# Mutating a minibinder against a winged helix-turn-helix regulator from Rothia

An arginine projects from a helix of the target, with a glutamate one turn along and histidines, a leucine and an exposed proline in the other direction. This partly charged, partly nonpolar surface belongs to a winged helix-turn-helix transcriptional regulator from Rothia, and the binder facing it is a three-helix protein of 73 residues. All structures and binding effects described here are computational predictions, not measurements.

Target sequence: MTQSHHADRHKNSAEANTDHADHTAHVHEAPASAPLFEGSGPKDWEEQFGPSVAIFSALANPLRLAIAHHLVHRPHSVSELHTCLGISQPLASHHLRILREAHVIDREQHGRTTIYRLKDHHISHIVTDVHEHMREHHAD

Starting binder: PSFEERAKEVFREAMERLEPGGEIEDALTDEELEELKQRHREFLRQAGAYENVTDDQLEESVLDYLNWLAAAR

A model of the two together, with the target as the first chain:
Amino acid sequence: MTQSHHADRHKNSAEANTDHADHTAHVHEAPASAPLFEGSGPKDWEEQFGPSVAIFSALANPLRLAIAHHLVHRPHSVSELHTCLGISQPLASHHLRILREAHVIDREQHGRTTIYRLKDHHISHIVTDVHEHMREHHAD
Amino acid sequence: PSFEERAKEVFREAMERLEPGGEIEDALTDEELEELKQRHREFLRQAGAYENVTDDQLEESVLDYLNWLAAAR
């Protein structure tokens, strides 16, 4: 029984692995050597974080956040979104444009229908995590 | 009339002018497009959604709506 493939060994979670770090060297370990702040002027943080702020600004609206939340589950057409949300098509389309211009979502033409989806899994995690954080807070 | 009501009227008239295989935006008069842009602006204001909307964005929104109507028929 030289090797165990079963997950049960992870129960030794707290104390394991400390002694093994010496051999692995810090391959792919970024935190210990990563610079905390590389900017050296008043605009450096604006350049580093400005595009990210645009994403949060686009999501700083209840309706746009609801749209993004629907898209976590699957891609949608504007017809599906405006119907699901109980809003007019022009209002849904307007908010989809804001999300698209901020790079929160993409659109793709499928025949005569336009399908919207979240840009990537990072956006999906942001939307999902903020929603779960709220649910845990309201449960309190 | 509301933006949607007026846009459907303009759409019907534009479709009668449209050449086979043509685009709806080529069948609009300048006056029709400008009227729909103004009505869409007012619609967004009434919905509490008018935030930094440029003229080009209004035009794109109007054309998106008309093309959505075309796809639904």

At the start, the binder's first two helices gather around the target's Pro90, Leu91 and His94. Its third helix runs past the target's Arg97, the arginine just described, and on toward Ser79 and Arg112. Each mutant is built on the template, meaning the best design so far, and compared with it.

## Isoleucine in place of Phe3 and Glu60, proline in place of Asp64

Predicted affinity after these three mutations stands far below that of the template, which stays unchanged.

In the template, Phe3 of helix 1 rests against the target's Pro90. On helix 3, Glu60 forms salt bridges with the target's Arg97, Arg100 and Arg107, and Asp64 with Arg97 and Arg107. The mutant has no reliable pose, so its contacts are unknown. Removing two acids opposite an arginine cluster is plausibly costly, as is putting proline inside a helix, but the effects cannot be separated.

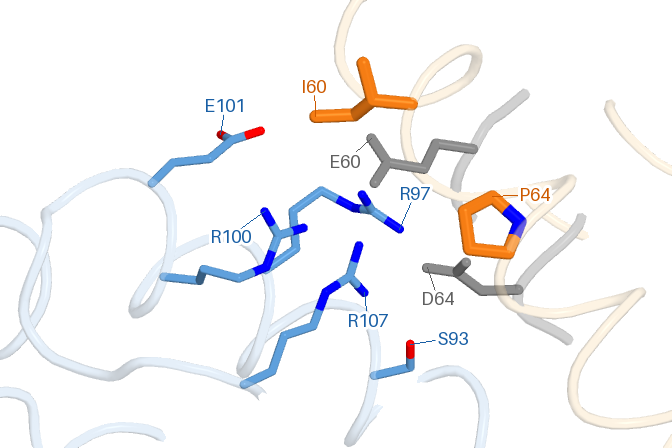
Isoleucine in place of Glu60 and proline in place of Asp64, overlaid on the template's pose near the target's Arg97, Arg100 and Arg107, with old side chains gray, new ones orange and target residues blue. The close-ups each come from a single predicted structure, whose polar contacts are dashed; the text counts only contacts that most of the models share.

## Isoleucine in place of Leu44, phenylalanine in place of Tyr65

This pair of substitutions sharply reduces predicted affinity for the target, and neither is kept.

The binder's Leu44, on helix 2, lies against the target's His94, while Tyr65, on helix 3, meets the target's Gln89 and Pro90. The mutant cannot be placed with confidence. Both mutations look conservative, yet isoleucine branches closer to the backbone than leucine, and phenylalanine lacks tyrosine's hydroxyl. Either difference might disturb a close fit.

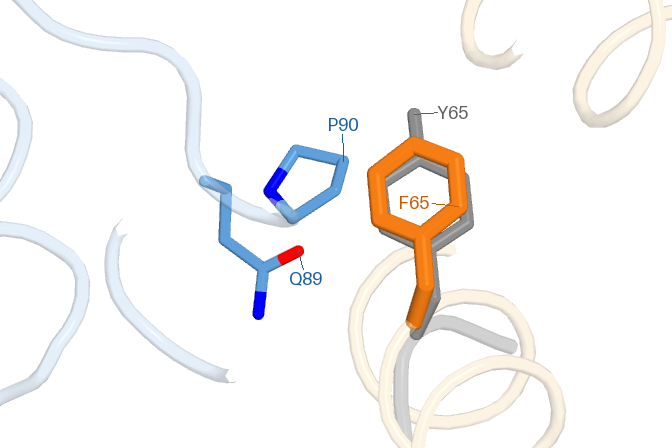
Phenylalanine in place of Tyr65, with the target's Gln89 and Pro90.

## Threonine in place of Val53, glutamate in place of Gln57, aspartate in place of Ser61

The computed verdict on this mutant is greatly improved binding, and it becomes the template with all three mutations.

On helix 3, Gln57 originally hydrogen-bonds to the target's Glu101, and Ser61 to the target's Arg97. Both replacements form salt bridges with Arg97, and Asp61 also lies against the target's His94 and hydrogen-bonds to it. Thr53, in the preceding loop, only grazes these two residues, and the binder's Trp68 picks up contact with the target's Val78.

Surrounding the arginine with carboxylates probably outweighs the new proximity of Glu57 to the like-charged Glu101, though this mutant alone cannot apportion the credit.

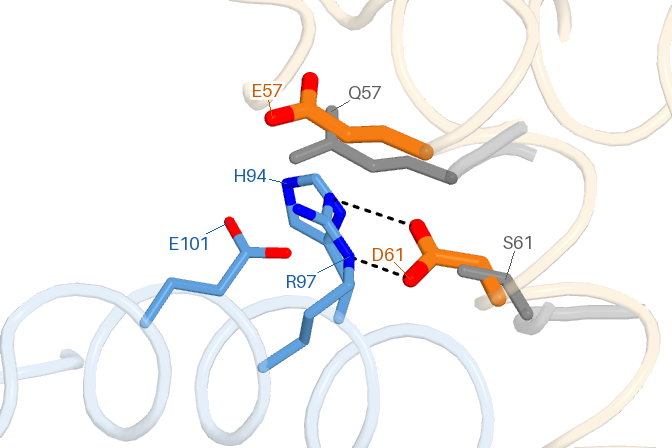
Glutamate in place of Gln57 and aspartate in place of Ser61, with the target's His94, Arg97 and Glu101.

## Lysine in place of Glu25, phenylalanine in place of His40

In this mutant, the modelled bond with the target is stronger than in the template, so both mutations are carried forward.

Binder position 25 lies in a loop and has no lasting target contact with either side chain. On helix 2, His40 only brushes the target's Pro90, whereas Phe40 settles against it. Aromatic faces pair well with proline rings, which makes Phe40 the likelier source of the gain, although it is not tested alone.

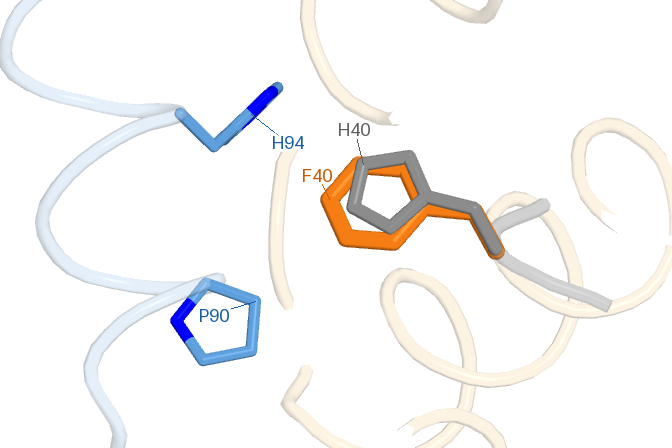
Phenylalanine in place of His40, with the target's Pro90 and His94.

## Aspartate in place of Glu4, glutamate in place of Ala72

If these mutations were made, binding would probably be compromised, so the template stands.

Glu4 on the binder's first helix reaches the target's Pro90, but the shorter aspartate makes no steady contact. Near the end of helix 3, Ala72 skims the target's Arg112, and its replacement hydrogen-bonds to the target's Ser79 instead. Meanwhile the binder's Phe43 loses Pro90, and its Arg73 loses a backbone hydrogen bond to Arg112. The new bond apparently does not repay these losses.

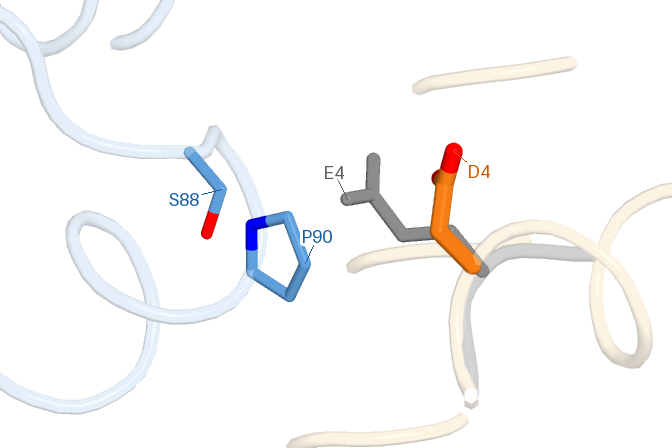
Aspartate in place of Glu4, with the target's Ser88 and Pro90.

## Tryptophan in place of Glu60, glutamate in place of Arg73

Affinity after these mutations is predicted to fall below that of the template, and both are dropped.

The template's Glu60 leans on the target's Arg97 and forms a salt bridge with Arg100. Tryptophan lies against both arginines and removes a like charge beside the target's Glu101, but gives up the salt bridge. The binder's terminal residue keeps its backbone bond to the target's Arg112, and the binder's Asp64 gains a hydrogen bond to the target's Ser93. Charge pairing may be worth more than bulk at position 60, though the terminal charge reversal could also contribute.

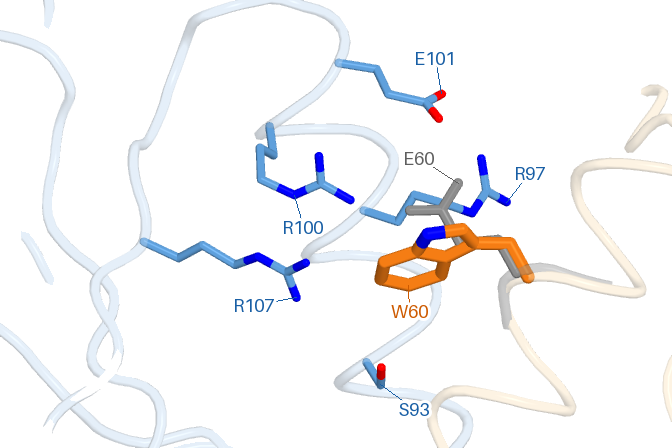
Tryptophan in place of Glu60, with the target's Arg97, Arg100, Glu101 and Arg107.

## Arginine in place of Thr53, threonine in place of Tyr65, glutamate in place of Ala72

Together these substitutions greatly reduce computed affinity, and the template is retained.

No dependable pose emerges. In the template, Thr53 sits at the fringe of the target's His94 and Arg97, Tyr65 covers the target's Pro90, and Ala72 grazes the target's Arg112. Arginine at 53 could bring positive charge near Arg97, and threonine at 65 removes an aromatic partner of the proline. Either is a plausible cause, and Glu72 cannot be cleared.

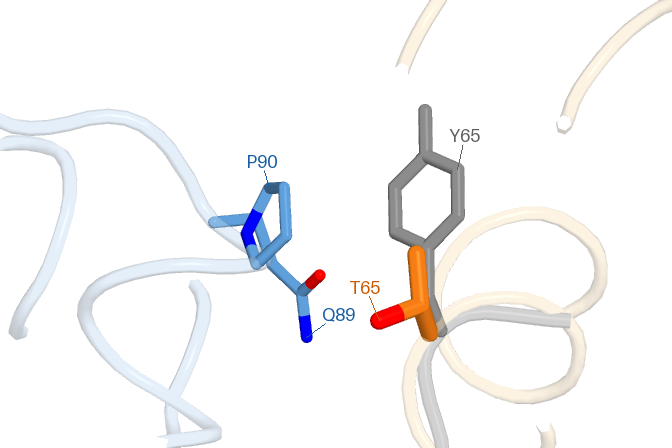
Threonine in place of Tyr65, overlaid on the template's pose beside the target's Gln89 and Pro90.

## Lysine in place of Glu4

The predicted verdict on this single mutation is much reduced binding, so Glu4 stays.

Lysine still reaches the target's Pro90, and the binder's Asp64 gains a hydrogen bond to the target's Ser93, so the contacts do not explain the loss. One possibility is that a positive charge is unwelcome near this arginine-rich site. Taken with the earlier aspartate mutant, this suggests that both length and charge matter at position 4.

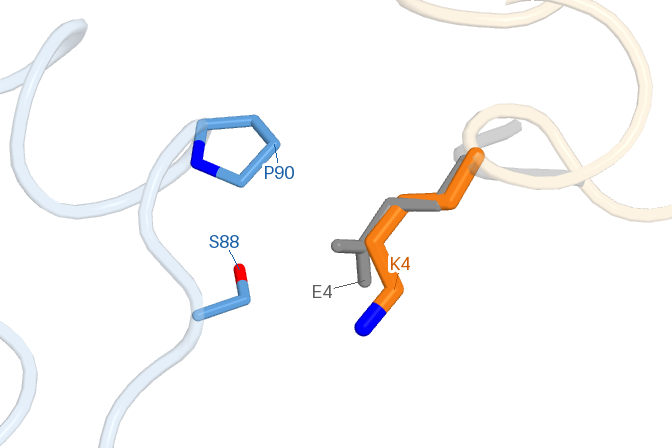
Lysine in place of Glu4, with the target's Ser88 and Pro90.

## Serine in place of Glu4 and Phe43, glutamate in place of Tyr65

In this mutant, the bond with the target is expected to be far weaker than in the template, and nothing is carried forward.

The original residues, one from each binder helix, all touch the target's Pro90, and Phe43 also contacts the target's Leu91. The mutant yields no trustworthy pose. Small or charged replacements presumably dismantle the largely nonpolar pocket around the proline, and may loosen the binder's own fold.

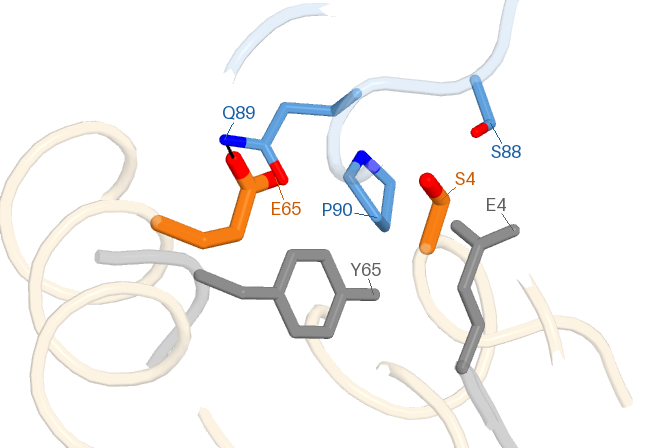
Glutamate in place of Tyr65 and serine in place of Glu4, with the target's Ser88, Gln89 and Pro90.

## Glutamine in place of Trp68

If this mutation were made, binding would probably be about the same, and the template keeps its tryptophan.

Trp68, on helix 3, hydrogen-bonds to the target's Ser79 and rests against Gln89. Glutamine instead touches the target's Val78 and hydrogen-bonds to Gln89 and Ser93. This polar part of the site seems to offer alternative partners, so a large ring appears dispensable.

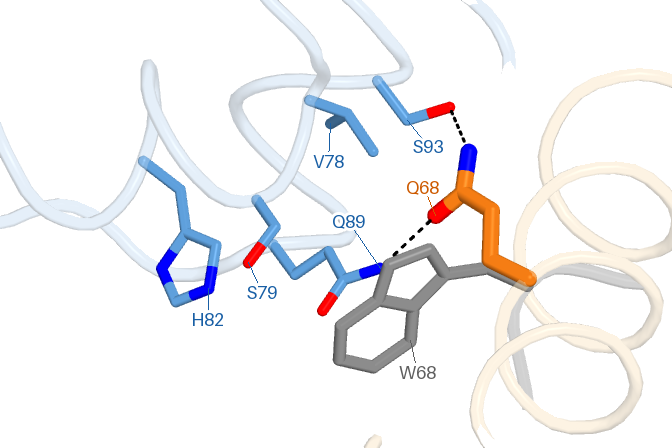
Glutamine in place of Trp68, with the target's Val78, Ser79, Gln89 and Ser93.

## Leucine in place of Tyr50

Modelled affinity after this mutation stands above that of the template, and Leu50 is adopted.

Neither side chain makes steady contact with the target, so the contacts offer no explanation. The position lies in a binder loop between Ala49, whose backbone hydrogen-bonds to the target's His94, and Glu51, which pairs with the target's Arg64. Leucine may help that loop sit favorably.

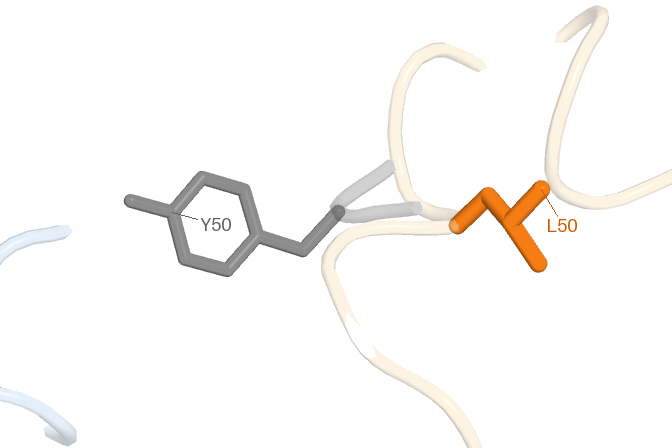
Leucine in place of Tyr50, with no target residue close enough to be drawn.

## Tyrosine in place of Glu57

This substitution strongly reduces predicted affinity for the target, and Glu57 is retained.

The binder's glutamate forms a salt bridge with the target's Arg97 while sitting near the target's Glu101. Tyrosine lies against both and removes the like-charge pairing, but cannot make the salt bridge. A new bridge from the binder's Asp64 to the target's Arg107 does not compensate. Since position 57 changes alone, its negative charge looks valuable despite the neighboring acid.

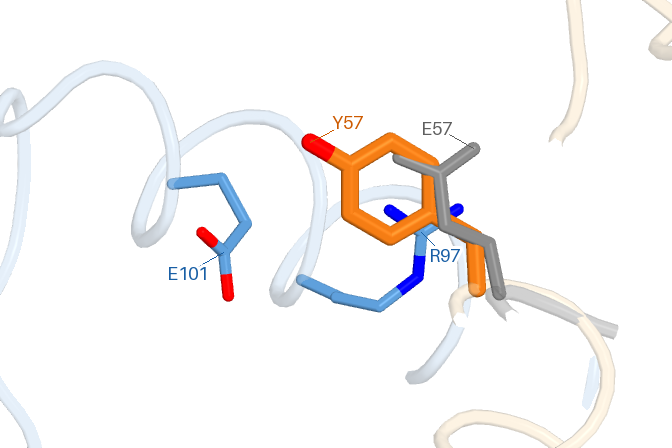
Tyrosine in place of Glu57, with the target's Arg97 and Glu101.

## Serine in place of Asp61

The computed verdict on restoring the starting residue is greatly reduced binding, so Asp61 remains.

The binder's aspartate spans two target residues, hydrogen-bonding to His94 and forming a salt bridge with Arg97. Serine scarcely reaches either, and the binder's Ala71 also loses its hold on the target's Arg112. This isolated reversal supports Asp61 as a contributor to the earlier three-mutation gain.

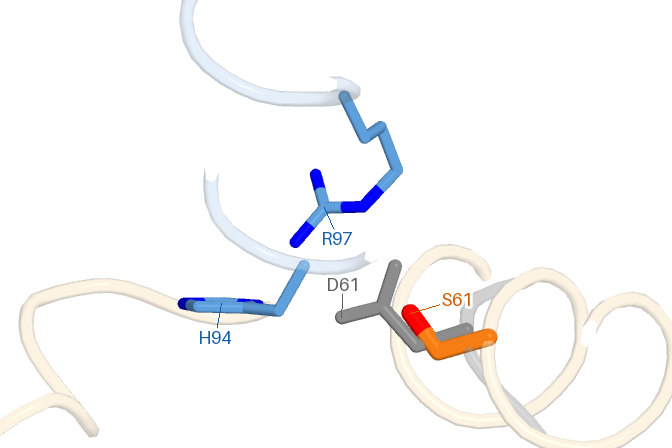
Serine in place of Asp61, with the target's His94 and Arg97.

## Valine in place of Ala70

In this mutant, the modelled bond with the target is about as strong as in the template, which keeps Ala70.

Both residues, late in helix 3, hydrogen-bond to the target's Arg112 through the backbone. That interaction does not use the binder's side chain, which probably explains the tolerance.

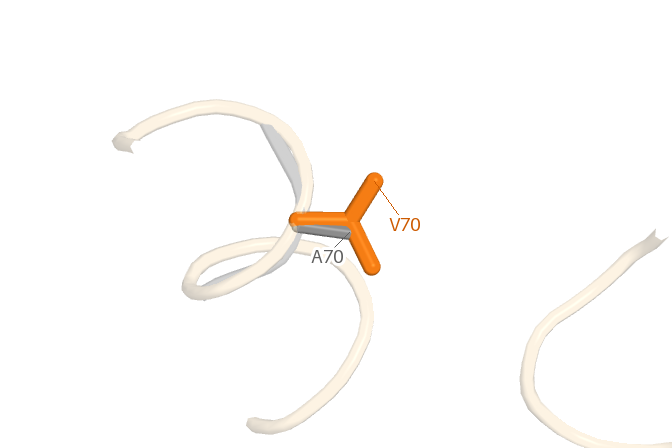
Valine in place of Ala70, with no target residue near enough to be shown.

## Valine in place of Thr53, glutamate in place of Asp61, phenylalanine in place of Tyr65

If these mutations were made, binding would probably be severely compromised, and none is adopted.

Locally, little changes. Val53 still grazes the target's His94, Glu61 reproduces the aspartate's contacts, and Phe65 meets the target's Gln89 and Pro90 as tyrosine does. Elsewhere, the binder's Glu57 loses the target's Arg97, which gains salt bridges with the binder's Glu60 and Asp64, and Phe40 leaves Pro90.

The longer acid may rearrange the network around the arginine. However, Phe65 also appears in an earlier mutant with a large predicted loss, so the missing hydroxyl is another suspect.

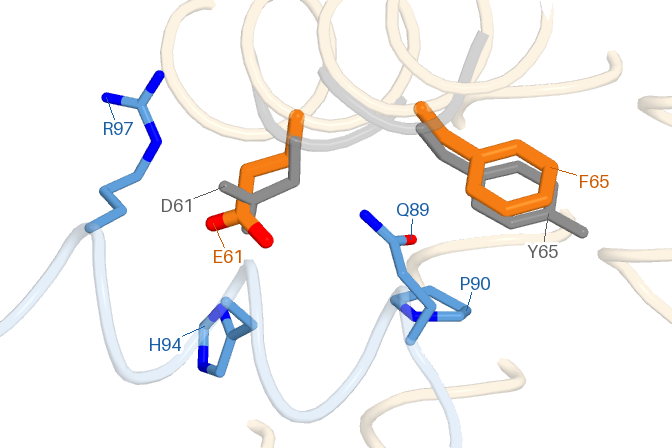
Glutamate in place of Asp61 and phenylalanine in place of Tyr65, with the target's Gln89, Pro90, His94 and Arg97.

## Glutamine in place of Glu57, glycine in place of Asp61

Predicted affinity after these mutations stands below that of the template, and both are discarded.

The binder's Gln57 stays against the target's Arg97 but trades its salt bridge for a hydrogen bond to Glu101. Gly61 makes no lasting contact, and Phe40 again leaves the target's Pro90. Losing both acids plausibly explains the decline, although the contacts do not show why it is milder than with serine at 61 alone.

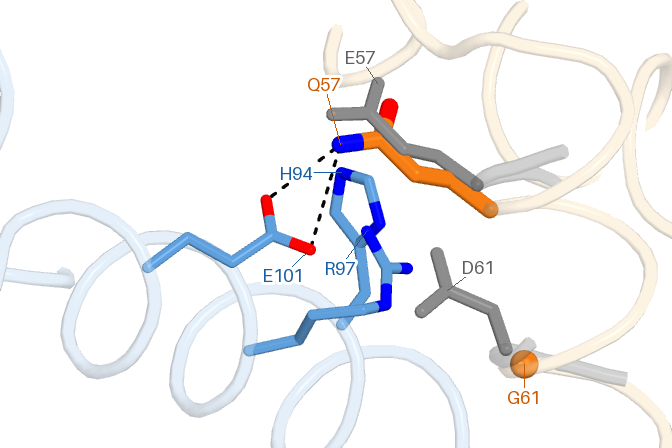
Glutamine in place of Glu57 and glycine in place of Asp61, with the target's His94, Arg97 and Glu101.

## The final design

The best design overall carries Lys25, Phe40, Leu50, Thr53, Glu57 and Asp61. Its interface is confidently modelled, and it is predicted to bind far better than the starting binder.

Final binder: PSFEERAKEVFREAMERLEPGGEIKDALTDEELEELKQRFREFLRQAGALENTTDDELEEDVLDYLNWLAAAR

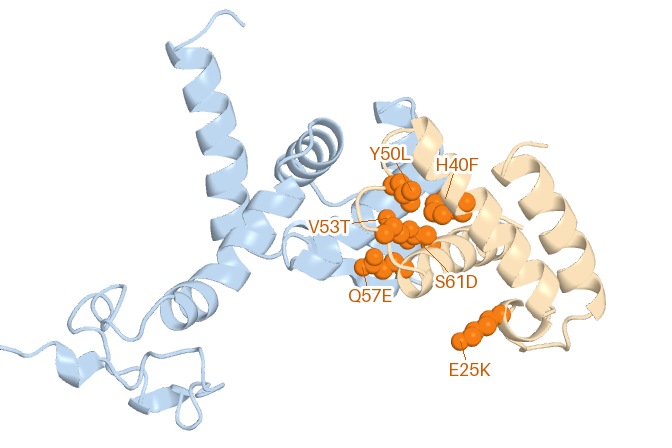
The whole final complex, with the target pale blue, the binder pale orange and the side chains that differ from the start as orange spheres.

## What this target wants from a binder

The predictions favor acids around the target's Arg97. The clearest cases are glutamate at binder position 57 and aspartate at 61, which also engages the target's His94. Glutamate at 60, paired with the target's Arg100, has less direct support.

Around the target's Pro90 and Leu91, they favor an aromatic pocket formed by the binder's Phe3, Phe40, Phe43 and Tyr65, with glutamate at 4 and Leu44 against the neighboring His94. The aromatic residues are only tested alongside other mutations, so their individual worth is uncertain. In the binder loop that reaches the target's His94 and Arg64, leucine is preferred to tyrosine at 50. There is more freedom at binder positions 68 and 70, where glutamine and valine are tolerated.

The predictions argue against lysine at binder position 4, against trading the arginine-facing acids for neutral or bulky residues, and against stripping rings from the proline pocket. Even conservative swaps at 44, 61 and 65 deserve caution, since each appears only in mutants predicted to bind much more weakly.